Nanobody mutations at the interface with a PadR domain

The target is the Transcription regulator PadR N-terminal domain-containing protein from Bacillota.

Target sequence: MGGKSRGPLTEPMFYVLMAFLHGEMCGIDVAAFVEKKTRGRVKLGPGTLYTLLNKFQDEALIEEIDVEGRKRTYRLTAKGREAYEEELERLRACLRDAEEEEVL

Starting nanobody, numbered sequentially along its chain: QVQLQESGGGLVQAGGSLRLSCAASGSISKFYFLGWYRQAPGKLRELVAAIIKNIDNYYADSVKGRFTISRDNAKNTVYLQMNSLKAEDTAVYYCNAARVDDNELYEYWGQGTQVTVSS

Predicted starting complex, target first:
């Protein structure tokens, strides 16, 4: 897998999109999912989290579906799922290439 | 590369006021997150207030009604107005800003400014 139209996602971006595969989430739910999924390897502070959510909303990768007070709930769009799947394919290709170099 | 520099900290008596400033070396208009954190000795750093794109300003419960965050895009400066200060507000206050360009996340921190509230 060589070229891509979007370019690689950063690790936090990949996991945030992955969270939304499980359904609608607010920011707190996303942060909790990512920390649990990665067993603490990826931790999202408020600045990073809200910056990513705003970026993804501006790019139409997620969309806001509800606001209850300060709680904003989002879901993955078709474009967002596509972005996730593209990155997943890139990672699979990288892993496949690396495995071809292993001697053990 | 954006640099953040805090100022306005110092010693103040309980009930007093301070205004913290965070001067950025570049434009702040495209930042998705502009915030103030604080950290007291032996405690975890906590978000105190933030301006978040497309969302109402955030305030920690402990500072609601007393602190106000604002910004001046022409001066590339973020402010924290702190009123009715209490001893528990004593901490180092850090400015924080985050943005995304070309699929890259950029997050910047200031060096911090000490706020000490004497009772």
């Amino acid at each position: 897998m060589g070229g891509k139209s979007r370019g690689p996602l950063t690790e936090p971006m990949f996991y945030v999109l992955m969270a939304f595969l499980h359904g609608e989430m607010c920011g707190i739910d996303v942060a909790a999912f990512v920390e649990k999924k990665t067993r603490g390897r990826v931790k999202l502070g408020p600045g990073t989290l809200y910056t990513l959510l705003n970026k993804f909303q501006d790019e139409a990768l997620i969309e806001e579906i509800d606001v209850e007070g300060r709680k904003r709930t989002y879901r993955l769009t078709a474009k967002g799922r596509e972005a996730y799947e593209e990155e997943l394919e890139r990672l699979r290709a990288c892993l496949r290439d690396a495995e071809e170099e292993e001697v053990l | 590369q954006v640099q953040l520099q805090e100022s306005g900290g110092g010693l103040v008596q309980a009930g007093g006021s301070l205004r913290l400033s965070c001067a950025a070396s570049g434009s702040i208009s495209k930042f998705y997150f502009l915030g103030w954190y604080r950290q007291a000795p032996g405690k975890l750093r906590e978000l105190v207030a933030a301006i978040i794109k497309n969302i109402d300003n955030y305030y920690a419960d402990s500072v609601k009604g007393r602190f106000t965050i604002s910004r001046d895009n022409a001066k590339n400066t973020v402010y924290l107005q702190m009123n009715s200060l209490k001893a528990e507000d004593t901490a180092v206050y850090y400015c924080n800003a985050a943005r995304v360009d070309d699929n890259e996340l950029y997050e910047y921190w200031g060096q911090g400014t000490q706020v000490t509230v004497s009772s």

All structures and changes in binding described here come from computation, and none was measured.

1. What does Y32M/N103D do to the starting nanobody, our first reference? In CDR1, Y32 rests against target T51, N54 and K55 and hydrogen-bonds to D58. In CDR3, N103 hydrogen-bonds to target K55. Result: The variant is predicted to bind worse, and its position on the target is uncertain. Methionine lacks tyrosine's ring and hydroxyl, a loss that may outweigh any attraction between the new aspartate and the target lysine.

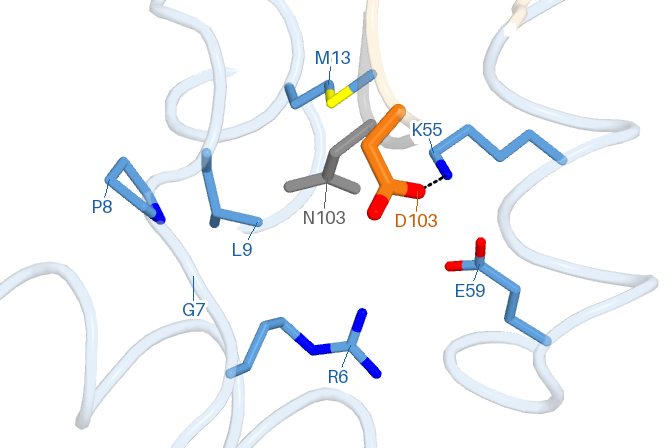
N103D near target M13 and K55, with the old side chain gray, the new one orange and target residues blue. These views use one predicted model apiece and draw its polar contacts as dashes; the text follows the consensus of the predictions, so the two can differ.

2. How does F33V/N57K fare? F33 in CDR1 lies against target P46 and G47, while N57 in CDR2 only grazes target R70. Result: It scores below the reference, with no reliable placement. Valine may be too small to cover the proline and glycine, and lysine could be repelled by the arginine.

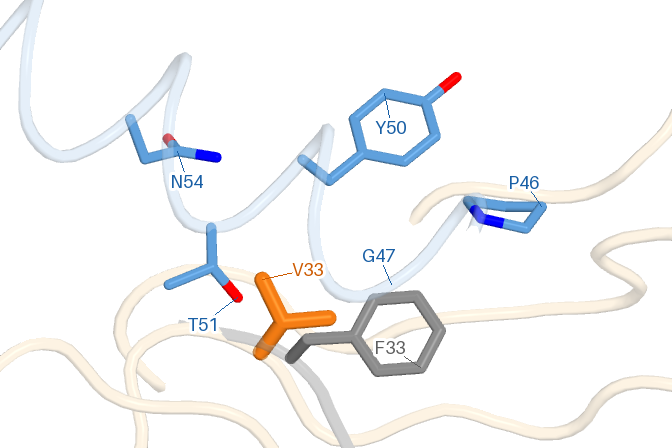
F33V with target P46, G47 and Y50.

3. What happens with Y32F/N57G? This round removes the hydroxyl that Y32 offers target D58, along with the N57 side chain that brushes target R70. Result: Predicted affinity is lower, and the binding mode is unclear. The missing hydrogen bond is a plausible cause, though glycine could also loosen CDR2.

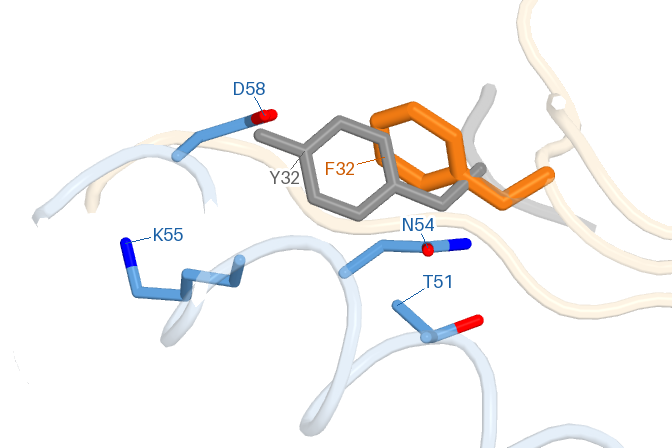
Y32F beside target T51, N54, K55 and D58.

4. What about Y58W/N103K? Binder Y58, in CDR2, makes only glancing contact with target R70, and N103 hydrogen-bonds to target K55. Result: The pair comes out behind in the prediction and cannot be placed with confidence. One lysine facing another may be unfavorable, but the bulkier tryptophan could contribute too.

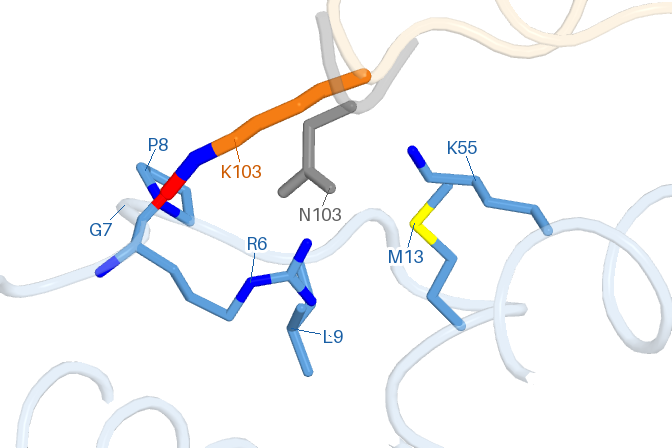
N103K near target L9, M13 and K55.

5. How does F33R/I55L/V100A compare? F33 covers target P46 and G47, I55 in CDR2 leans on target Y50 and R72, and V100 in CDR3 meets target T51 and K55. Result: This variant scores below the reference, without a dependable pose. Adding charge, reshaping one hydrophobic side chain and shortening another could each disturb the packing.

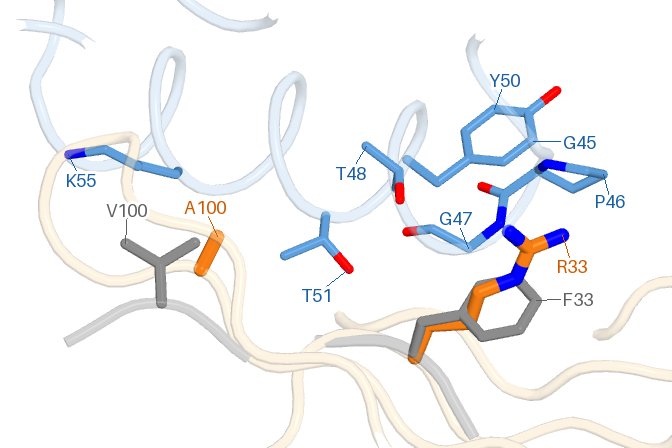
F33R/V100A overlaid on the reference pose, with target P46, G47, T51 and K55.

6. What is the effect of Y32F/N96D? Y32 hydrogen-bonds to target D58, and N96, at the base of CDR3, just reaches target G47. Result: The nanobody is predicted to bind worse, in an uncertain orientation. A second setback with Y32F suggests that the hydroxyl matters, although the new charge at binder position 96 prevents a clean test.

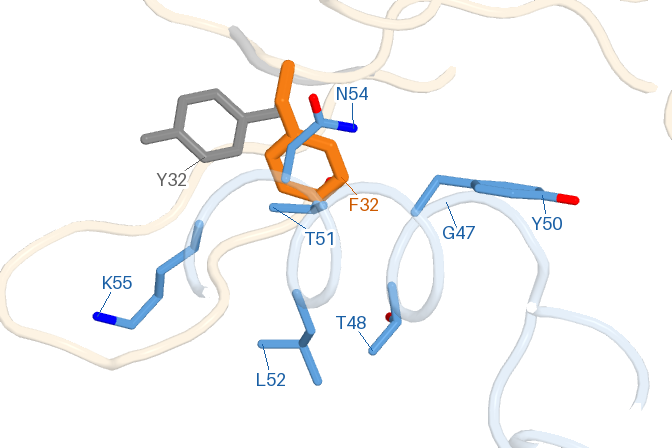
Y32F overlaid on the reference pose, near target T51, N54 and K55.

7. Where does Y32F/N54I/N103S land? Y32 bonds to target D58 and N103 to target K55. Binder N54, in CDR2, hydrogen-bonds to the target's own N54 and has a backbone hydrogen bond with target R72. Result: It comes out behind in the prediction, with no settled pose. Isoleucine has no polar side chain to offer and serine is shorter than asparagine, so several hydrogen bonds may suffer together.

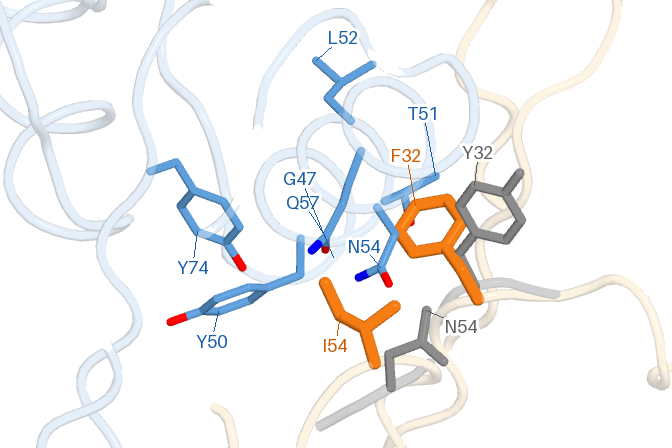
Y32F/N54I overlaid on the reference pose, with target Y50, T51 and N54.

8. What does I52V/Y58R/R99I do? I52 in CDR2 presses on target Y50. Binder Y58 skims target R70, and R99 in CDR3 skims target T51. Result: Predicted affinity drops, and the modelled complex is unreliable. Valine may give the target tyrosine less cover, while the new arginine adds positive charge near target R70.

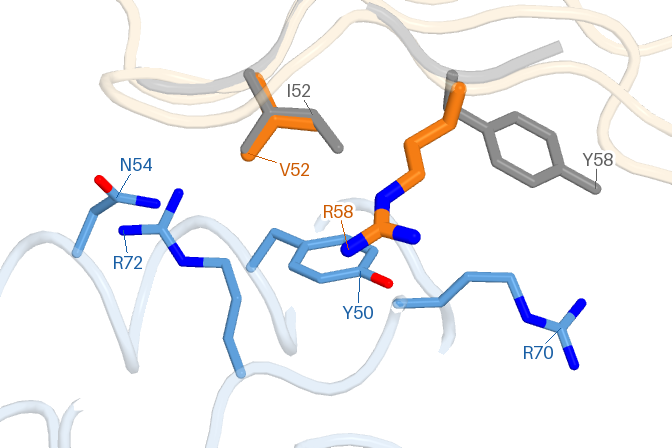
I52V/Y58R with target Y50, R70 and R72.

9. How does Y32R/N103G perform? Both original residues touch target K55, Y32 by packing and N103 through a hydrogen bond. Result: The variant scores below the reference, and no trustworthy pose emerges. Arginine could in principle pair with target D58, but it would sit near the positive K55, and glycine gives up the asparagine's amide.

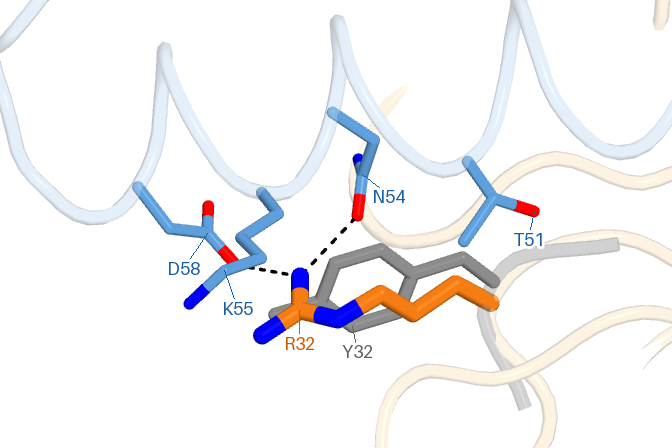
Y32R near target K55 and D58.

10. What follows from F33L/L105I? F33 sits on target P46 and G47, and L105 in CDR3 on target T48 and T51. Result: The design is predicted to bind worse, with its placement in doubt. Both mutations preserve hydrophobic character, so shape may matter, perhaps because a flat ring suits proline and glycine better than a branched chain does.

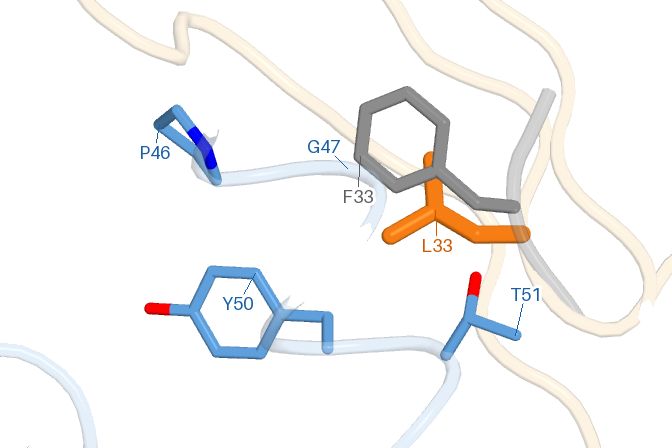
F33L next to target P46 and G47.

11. What about I52F/N57H? I52 contacts the ring of target Y50, while N57 lies at the fringe of target R70. Result: These mutations come out behind in the prediction and leave the binding mode unresolved. Together with round 8, this hints that binder position 52 tolerates neither a smaller nor a larger residue, though neither is tested alone.

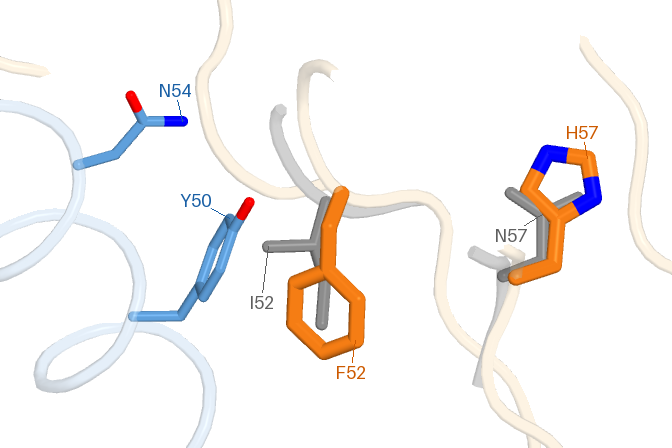
I52F/N57H with target Y50 and N54.

12. How does K53M/I55V/N103R fare? K53 in CDR2 forms a salt bridge with target D58 and meets target N54 through packing and a backbone hydrogen bond. I55 touches target Y50 and R72, and N103 bonds to target K55. Result: Predicted affinity is lower, with no convincing pose. Methionine cannot form the salt bridge, valine offers less surface, and arginine may repel the target lysine. Their effects cannot be separated.

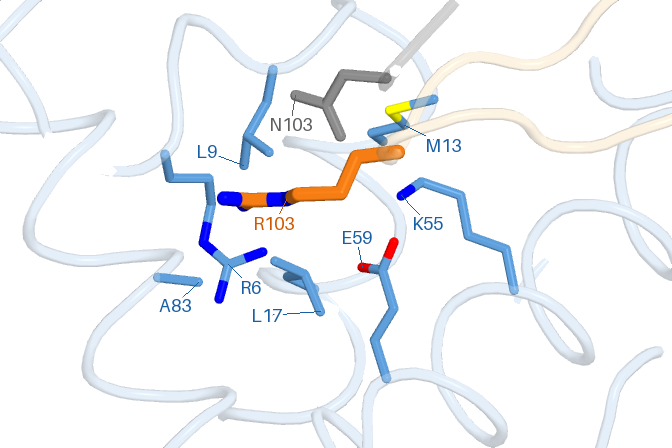
N103R overlaid on the reference pose, near target R6, M13, K55 and E59.

13. What happens with F33V/R99Y? F33 lies over target P46 and G47, whereas R99 hardly meets target T51. Result: The pair scores below the reference and has no well-defined position on the target. As in round 2, losing the phenylalanine ring is a likely contributor.

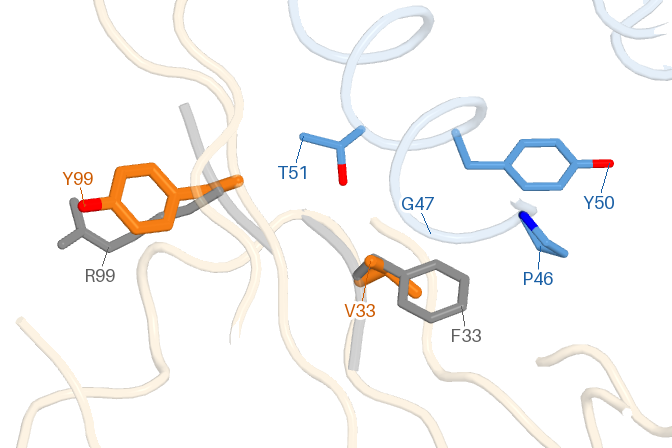
F33V/R99Y overlaid on the reference pose, with target P46, G47 and T51.

14. What does K53R/A98N/D102G do? K53 contacts target N54 and pairs with target D58. In CDR3, A98 grazes target G47 and T51, and D102 has no lasting contact. Result: The variant is predicted to bind far better and becomes the reference, carrying all three mutations forward. R53 keeps the lysine's contacts. N98 nestles against target G47 and hydrogen-bonds to its backbone, while G102 makes a backbone hydrogen bond with target K55. Binder N103 now touches target M13, and L105 moves from target T48 and T51 to M13 and L52. Framework K64 also loses its like-charge encounter with target R70. Glycine's flexibility may let CDR3 settle differently, but no single mutation can take the credit.

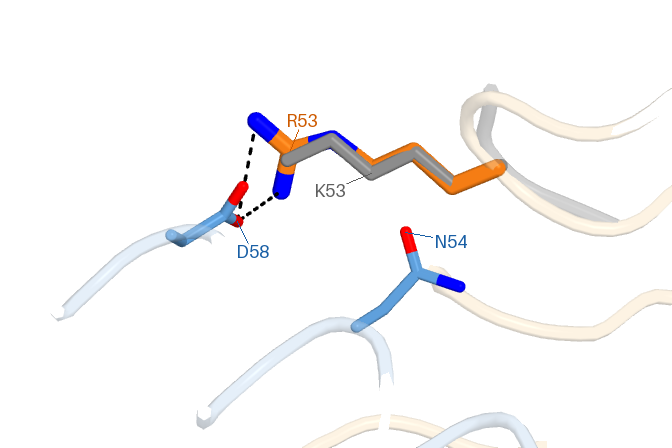
K53R with target N54 and D58.

15. What is the effect of D56N/D101N? Neither D56 in CDR2 nor D101 in CDR3 touches the target consistently. Result: Predicted affinity is about the same, so the reference stays. The asparagines make no steady contact either, which suggests that these negative charges matter little at the interface.

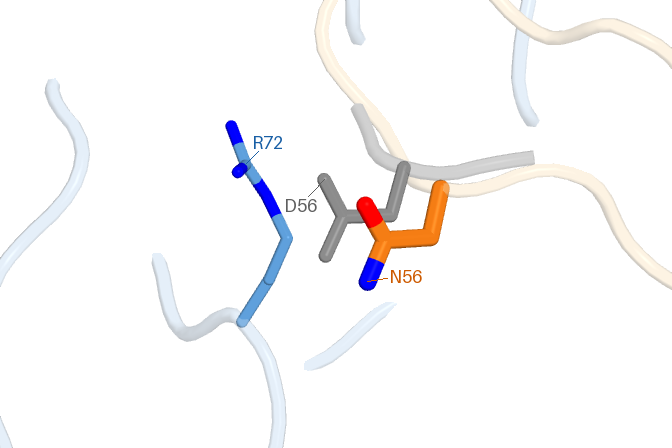
D56N near target R72.

16. How does D56E/L105F compare? D56 has no regular partner, while L105 lies against target M13 and L52. Result: It comes out behind in the prediction. E56 just brushes target R72, and F105 sits on target T48 and T51 instead. Framework Y37 gains a hydrogen bond to the target G47 backbone, and N98 shifts its packing from G47 to T51. However, I55 loses target Y50 and V100 loses target T51. The larger ring may fit poorly in the leucine's place and unsettle neighboring contacts.

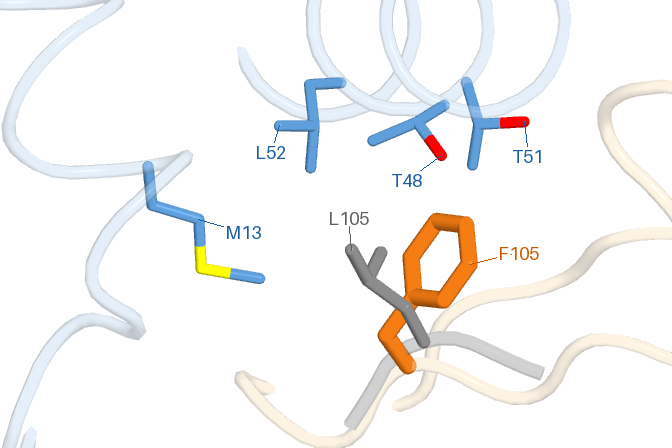
L105F with target M13, T48, T51 and L52.

17. What about R53T/I55Y? R53 contacts target N54 and forms a salt bridge with target D58, and I55 rests on target Y50 and R72. Result: This design scores far above the reference and replaces it, with both mutations kept. T53 gives up the salt bridge but retains the packing and backbone hydrogen bond with target N54. Y55 still lies against target Y50 and R72 and adds a hydrogen bond to Y74, while binder N57 gains a backbone hydrogen bond with target R70. Tyrosine plausibly suits this aromatic and polar patch, although it is not tested alone. The salt bridge appears dispensable in this combination.

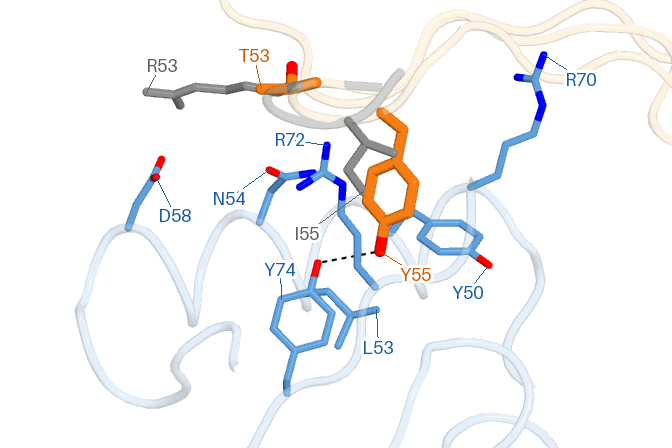
R53T/I55Y with target Y50, N54, D58, R72 and Y74.

18. Where does F33S/V100Q land? F33 covers target P46 and G47, and V100 sits against target T51 and K55. Result: Predicted affinity is far lower, and the pose is no longer reliable. Both mutations put polar groups in place of hydrophobic ones, probably weakening the packing along this target helix.

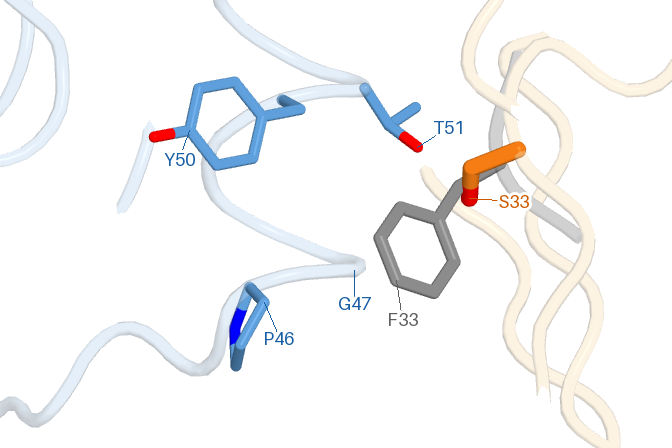
F33S overlaid on the reference pose, near target P46 and G47.

19. What does Y32L/F33L/D56G do? Y32 rests on target T51, N54 and K55 and bonds to D58. F33 lies on target P46 and G47, and D56 now grazes target R70. Result: The variant is predicted to bind far worse and cannot be placed dependably. Leucines may be poor substitutes for the CDR1 rings, and the hydroxyl that meets target D58 is gone. The glycine's share is unknown.

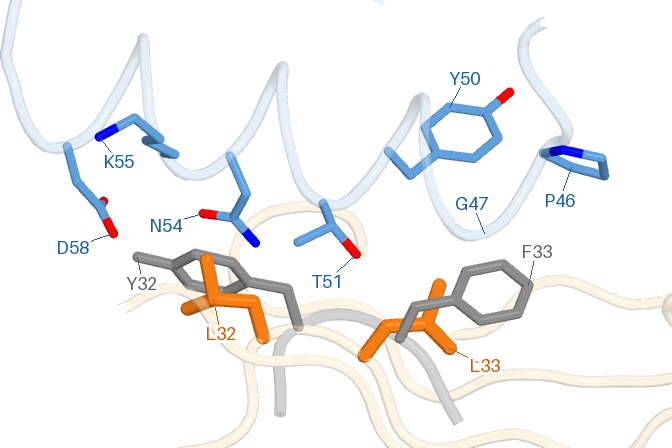
Y32L/F33L with target P46, G47, T51, K55 and D58.

The best design overall comes from round 17 and carries K53T/I55Y/A98N/D102G relative to the start. It is predicted to bind far better than the starting nanobody, with a confidently modelled interface.

Final sequence: QVQLQESGGGLVQAGGSLRLSCAASGSISKFYFLGWYRQAPGKLRELVAAIITNYDNYYADSVKGRFTISRDNAKNTVYLQMNSLKAEDTAVYYCNANRVDGNELYEYWGQGTQVTVSS

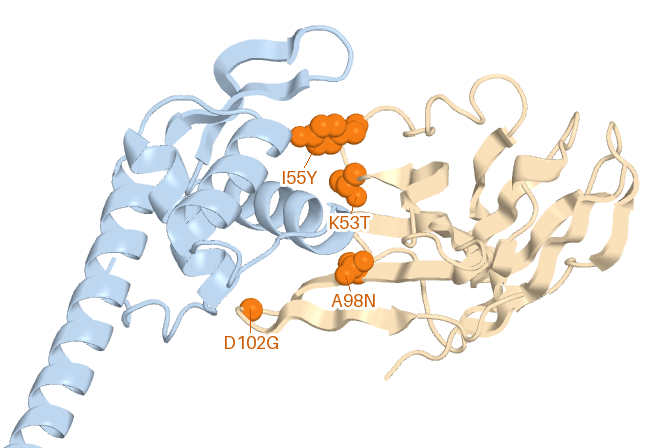
The whole final complex, with the target pale blue, the binder pale orange and side chains that differ from the start as orange spheres.

For this target, the predictions favor close packing along the helical stretch from P46 to D58, supported by hydrogen bonds. In CDR1, they favor Y32, whose hydroxyl reaches target D58, and the F33 ring over target P46 and G47, with framework L47 also touching P46. Every variant altering Y32 or F33 comes out behind, though always with other mutations present.

In CDR2, the favored arrangement has hydrophobic I52 against target Y50, T53 and polar N54 meeting target N54, and Y55 spanning target Y50, R72 and Y74. Backbone hydrogen bonds link binder N54 and N57 to target R72 and R70, respectively. In CDR3, it has N98 at target G47, compact V100 on target T51 and K55, and flexible G102 bonding through its backbone to K55. The neutral amide of N103 hydrogen-bonds to target K55 and the backbone of R6 and P8, while the residue also lies against M13.

The predictions argue, tentatively, against removing the CDR1 rings, resizing I52, replacing V100 or N103, enlarging L105, or adding positive charge near target K55 and R70.